Q: The target is an HTH-like domain-containing protein from Rhodobacterales, possibly just one domain of it: MTADDLGRILRAEYDKAEQRQKAVAVVCFGIKYAQQLKSQSVAAVSACADIGKWAPQISLGVNLAEHVELKKP

The starting binder is a nanobody, numbered sequentially along its chain: EVQLVESGGGLVQPGGSLTLSCAASGSIFRIHVMAWYRQAPGKKRELVAEITDGGRANYMDSVKGRFTISRDNAKNSVYLQMNSLRAEDTAVYYCAAFADIEPGTLTKHWGQGTLVTVSS

Computed backbone of the complex, before any changes:
């Protein structure tokens, strides 16, 4: 699993989110895939997604994963 | 686990058309992206086209306007319509899927490949 692969998924989730939920979607991505993101450059993942400068929000999600769980889909 | 099966490859003359199909089966929670890659002898595998579960498609420059990717989410299937084929399109075409088997576990899956030969 590469930064390009994760960026591809981030872009898909970002595009599906409603405008007011874009930041929430990015943070949730960080929570959901935190273990796989730990071996990656978050900046590289953000760049591969080509959705703007969301690296801080991805990192927030990764850090939150130790403290929270996402609701079941 | 997850199995991808390609079909539709074959021998075709320049200017001809082919439709590739790929079906995913197995225990799958969600398939985010399905894609077609290709690899010609002695060359690196390259992304040809990809499509999200929402229907957003992207293509490599050299196939733009000639190839069309489409997806049937109900059948977990992806299709590649290839028109105006050229000798340079000769390659083994691989289906790929980026999927969650379980929530929060992203995995990448490959098919076995289907050969497309464009020759007079």

What site does it recognize?

A: A mostly helical surface, where target Ile9 and Tyr33 offer nonpolar packing among the charged Asp5, Arg8, Glu13, Asp15, Lys16 and Lys32. Target loops add Met1, Leu70 and Pro73. All structures here are predicted, and every binding outcome is inferred from them, not measured.

Q: With that nanobody as the baseline, what does Val33Gln in CDR1 do?

A: Predicted binding is reduced. Binder Val33 rests against target Arg8 and Ile9, and the variant has no reliable pose. A longer, polar side chain probably suits that patch poorly.

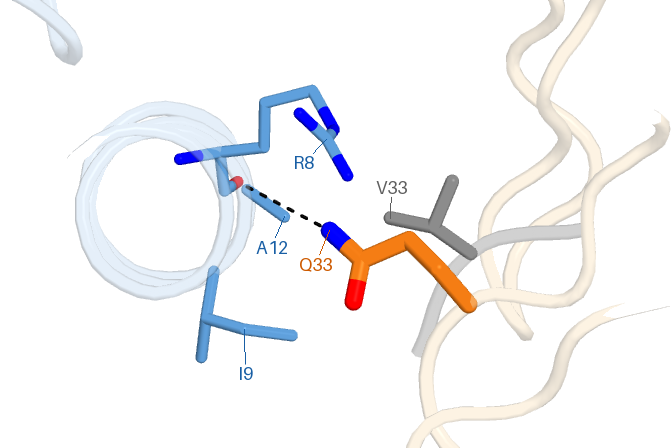
Val33Gln beside target Arg8, Ile9 and Ala12, with the old side chain gray, the new one orange and target residues blue. Here and below, any dashes link polar atoms that lie close in one sampled model; the text counts only contacts that most of the models share.

Q: What about His32Asp+Asp53Ser+Gly104Tyr, one substitution in each CDR?

A: Predicted affinity decreases. In the baseline, His32 hydrogen-bonds to target Glu13 and Tyr33, Asp53 forms a salt bridge with target Lys16, and Gly104 only grazes the surface. The variant cannot be placed confidently, and this step does not separate the three effects.

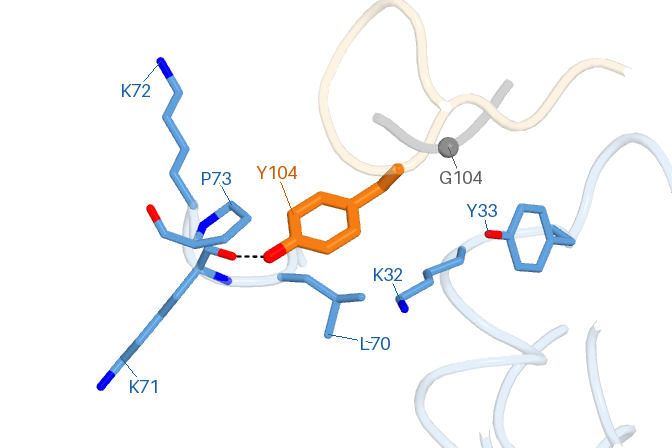
Gly104Tyr near target Lys32, Tyr33 and Leu70.

Q: And Leu106Tyr in CDR3?

A: It reduces predicted binding. The leucine nestles against target Met1, Ile9 and Tyr33, with a backbone hydrogen bond to target Gln36. Tyrosine may be too bulky, though its placement is uncertain.

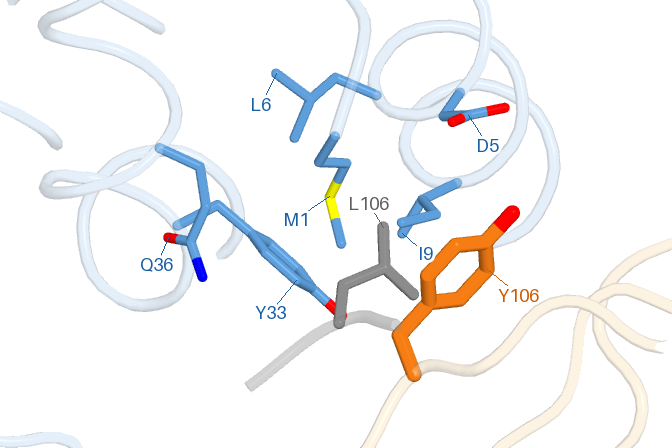
Leu106Tyr among target Met1, Ile9, Tyr33 and Gln36.

Q: How does Arg56Thr in CDR2 fare?

A: Predicted affinity falls. Despite lying near the like charge of target Arg11, the arginine packs and forms a salt bridge with target Asp15. No dependable pose emerges, but threonine is neutral and probably too short to replace it.

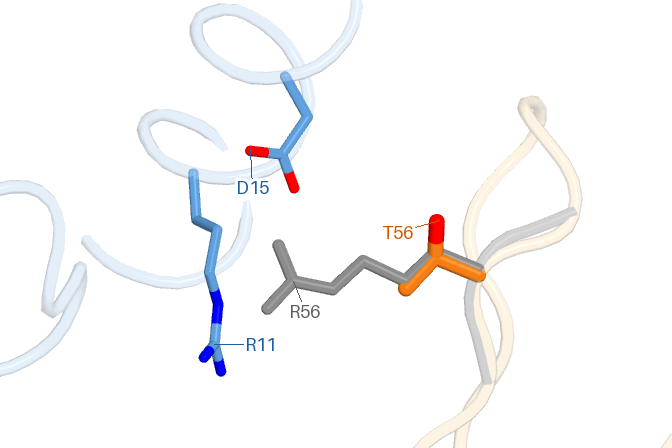
Arg56Thr laid onto the earlier pose, beside target Arg11 and Asp15.

Q: What does Gly104Tyr do alone?

A: Predicted binding is improved, and this becomes the baseline. Where glycine hardly makes contact, tyrosine lies against target Lys32, Tyr33 and Leu70, plausibly covering unused surface. The earlier triple's loss therefore likely involves His32Asp, Asp53Ser or both.

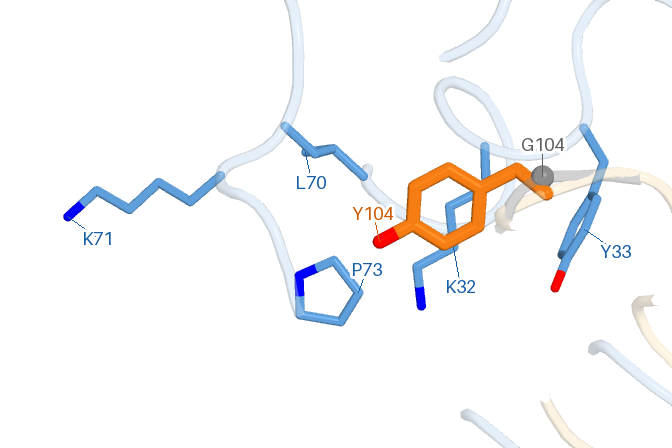
Gly104Tyr with target Lys32, Tyr33, Leu70 and Pro73.

Q: On that baseline, what about Leu106Phe?

A: Predicted affinity decreases sharply, with no trustworthy pose to replace leucine's packing on target Met1, Ile9 and Tyr33. Both aromatics fare worse, which suggests a problem of shape beyond tyrosine's hydroxyl.

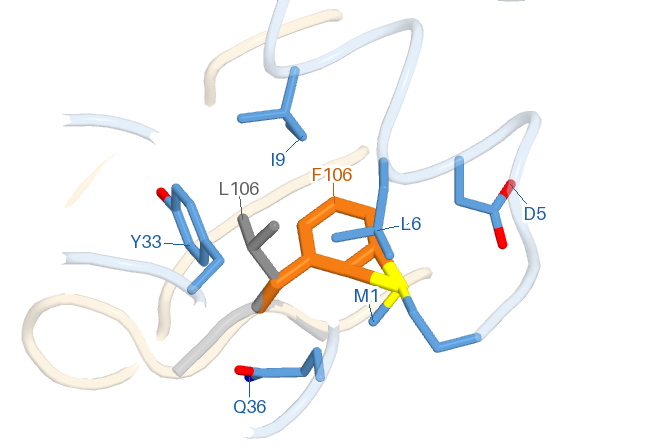
Leu106Phe among target Met1, Leu6, Ile9 and Tyr33.

Q: And Gly54Asp in CDR2?

A: Predicted affinity increases, so the substitution is kept. Glycine has no stable contact, whereas aspartate leans on target Lys16. Their opposite charges may help, although no salt bridge is assigned. The gain comes despite binder His32 losing its hydrogen bond to target Glu13.

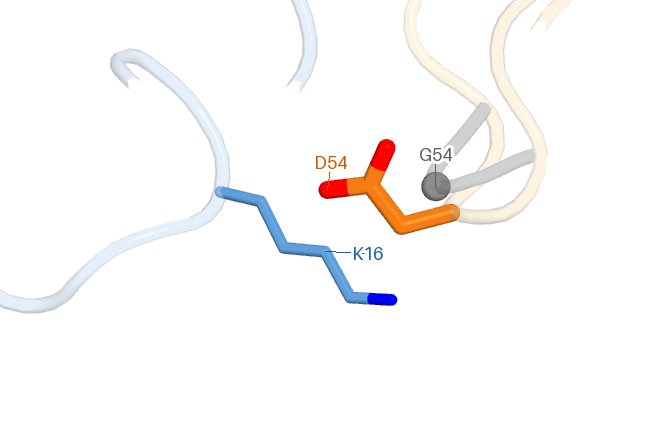
Gly54Asp beside target Lys16.

Q: What happens with Asp100Val in CDR3?

A: Predicted binding is greatly reduced. Aspartate touches and hydrogen-bonds to target Tyr33, while valine, whose side chain cannot hydrogen-bond, holds no contact. The pose shifts, separating binder Phe29 from target Pro73 and breaking binder Arg30's salt bridge to target Glu13. Asp100 may therefore help orient the nanobody.

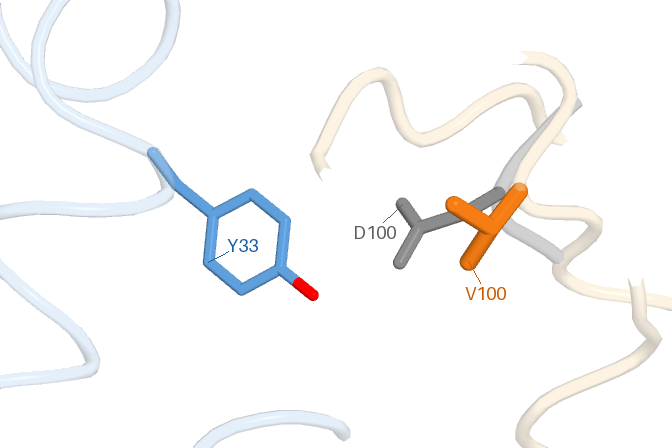
Asp100Val beside target Tyr33.

Q: How about Phe98Leu+Ala99Val+Glu102Thr, all in CDR3?

A: Together they reduce predicted binding. Binder position 98 keeps target Asp5 and Ile9 but trades Arg8 for Met1, while binder positions 99 and 102 make no lasting contact either way. Binder Val33 also loses target Arg8, and Leu106 its bond to target Gln36. New contacts, including a salt bridge from Asp100 to target Lys32, apparently do not compensate.

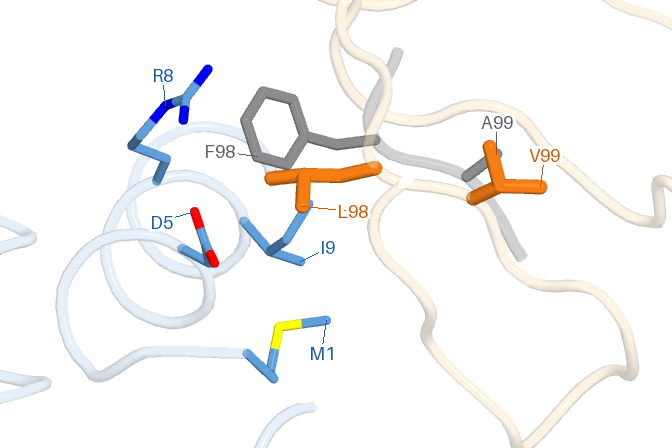
Phe98Leu+Ala99Val with target Met1, Asp5, Arg8 and Ile9.

Q: And Phe29Arg+Phe98Leu+Thr107Glu, spanning CDR1 and CDR3?

A: Predicted affinity drops steeply. Arginine only brushes target Pro73, where phenylalanine packs. Binder positions 98 and 107 keep their partners, but Val33 again loses target Arg8, and Leu106 its bond to target Gln36. This step alone cannot assign blame.

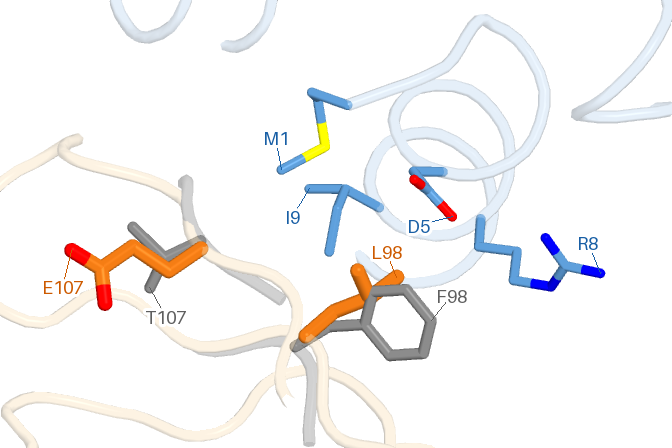
Phe98Leu+Thr107Glu with target Met1, Asp5, Arg8 and Ile9.

Q: What does Thr107Glu do by itself?

A: Predicted binding is essentially unchanged, and the baseline keeps threonine. Either side chain merely skims target Met1, so this position seems peripheral.

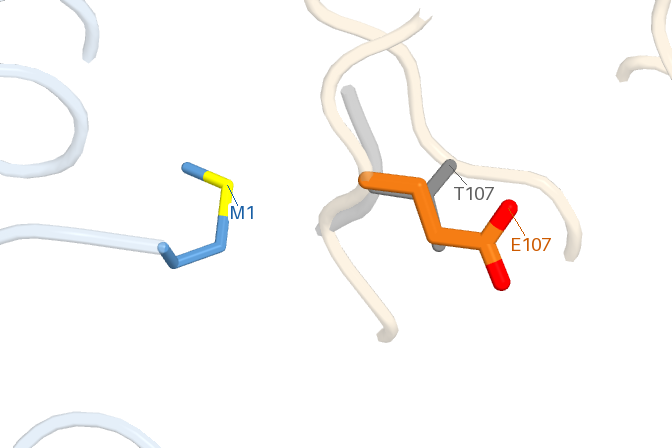
Thr107Glu near target Met1.

Q: And Phe98Leu by itself?

A: There is a large decrease in predicted affinity. Leucine still meets target Asp5, Arg8 and Ile9, so its own contacts do not explain the loss. The cause may be indirect: binder Val33 loses target Arg8, whose positive charge now lies near that of binder Lys108.

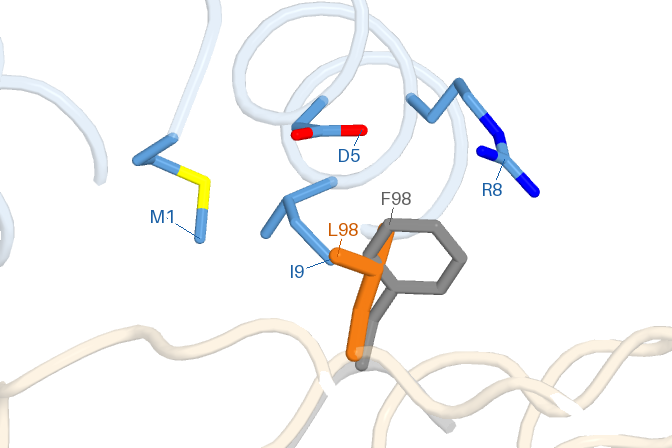
Phe98Leu among target Met1, Asp5, Arg8 and Ile9.

Q: What about Phe29Tyr in CDR1?

A: Predicted binding is strongly reduced. With just a hydroxyl added, the ring scarcely reaches target Pro73, and binder Asp100 stops packing against target Tyr33. Aromatic rings often stack well on proline, and the hydroxyl may disturb that fit.

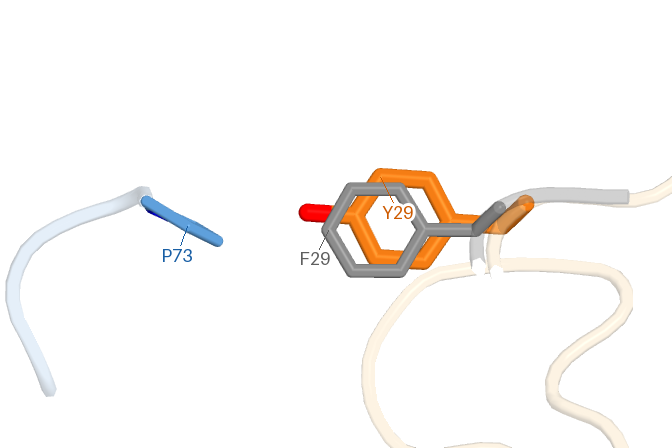
Phe29Tyr beside target Pro73.

Q: And Phe29Arg alone?

A: This also cuts predicted affinity sharply, leaving no credible pose. Both replacements add polarity, which suggests that target Pro73 favors a plain hydrophobic ring here.

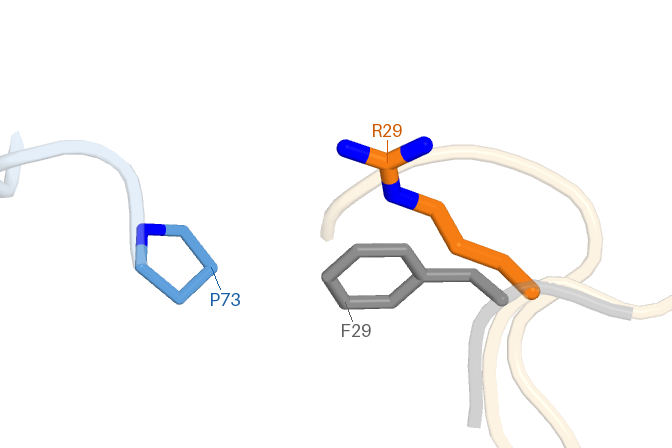
Phe29Arg beside target Pro73.

Q: How does Arg56Gln in CDR2 fare?

A: Predicted binding is much reduced. In this baseline arginine lies against target Asp15; glutamine keeps no steady contact, and binder Val33 loses target Arg8. As with threonine, lost reach or positive charge could be responsible.

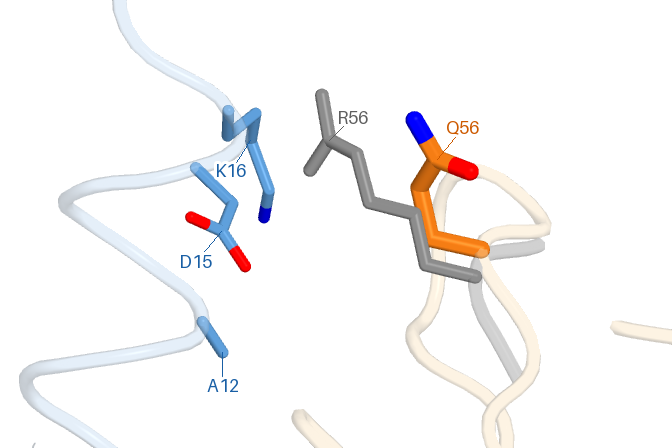
Arg56Gln near target Ala12, Asp15 and Lys16.

Q: What about Glu50Val+Asp53Ile+Leu106Arg, in CDR2 and CDR3?

A: Predicted affinity decreases greatly, and the pose is unresolved. The binder gives up the acids that pair with target Arg8 and Lys16, and puts a charge where leucine meets target Met1, Ile9 and Tyr33. Each change could hurt, but none is isolated.

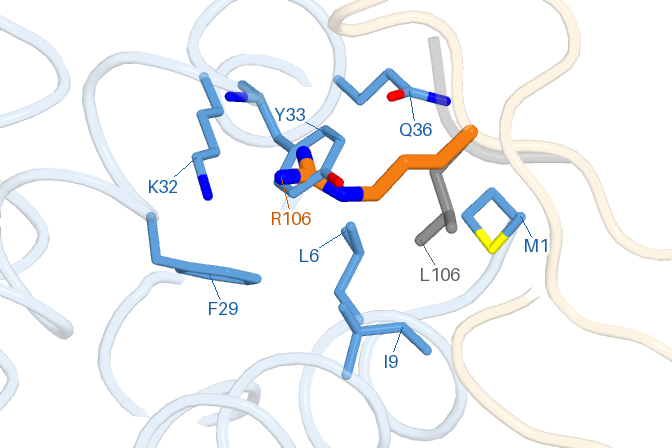
Leu106Arg laid onto the earlier pose, among target Met1, Ile9, Tyr33 and Gln36.

Q: And Arg30Lys+Val33Ile+Phe98Leu, in CDR1 and CDR3?

A: Predicted binding is improved, and all three are kept. Lys30 lacks arginine's salt bridge to target Glu13 and stays near target Lys16, but escapes the like charge of target Lys32. Ile33 reaches target Arg8 and Ile9, where the baseline valine reaches only the former. Leu98 exchanges target Arg8 for Met1, and binder Lys108 again lies near target Arg8.

Since Phe98Leu alone is strongly unfavorable, its companions evidently matter. The larger isoleucine may fill space left by the smaller leucine, but no variant separates that from the effect of Arg30Lys.

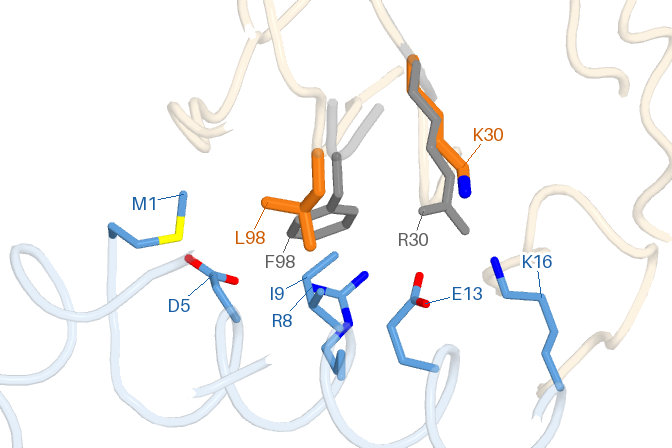
Arg30Lys+Phe98Leu with target Met1, Asp5, Arg8, Ile9, Glu13 and Lys16.

Q: Which design is best overall?

A: The one carrying Arg30Lys+Val33Ile+Gly54Asp+Phe98Leu+Gly104Tyr. Its predicted binding is greatly improved over the start, and its interface is modelled with confidence. Its sequence is: EVQLVESGGGLVQPGGSLTLSCAASGSIFKIHIMAWYRQAPGKKRELVAEITDDGRANYMDSVKGRFTISRDNAKNSVYLQMNSLRAEDTAVYYCAALADIEPYTLTKHWGQGTLVTVSS

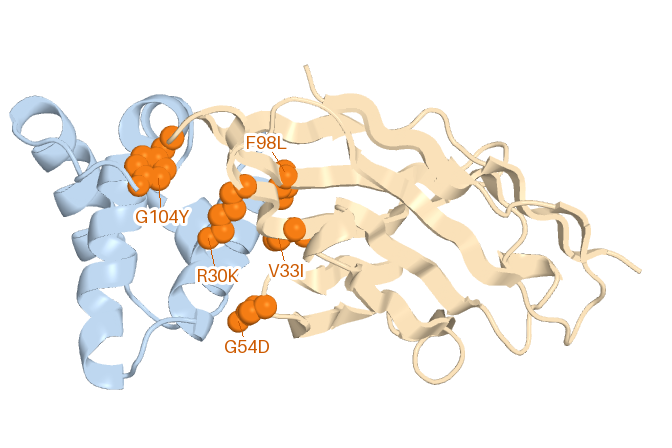
The final complex, with the target pale blue, the binder pale orange and side chains that differ from the start as orange spheres.

Q: What does this target want from a binder?

A: The predictions favor closely fitted hydrophobic side chains around target Ile9: leucine at binder position 106, and either Phe98 with Val33, or Leu98 with Ile33 and Lys30. They also favor binder Tyr104 against target Lys32, Tyr33 and Leu70, and binder Phe29 against target Pro73.

Around that packing, the favored design supplies polar partners. Binder His32 and Asp100 hydrogen-bond to target Tyr33, Glu50 and framework Tyr37 engage target Arg8, Asp53 and Asp54 meet target Lys16, Arg56 reaches target Asp15, and Lys108 pairs with target Asp5.

In the binder, the predictions disfavor aromatics at 106, glutamine at 33, tyrosine or arginine at 29, shorter neutral residues at 56, valine at 100, and shrinking Phe98 on its own.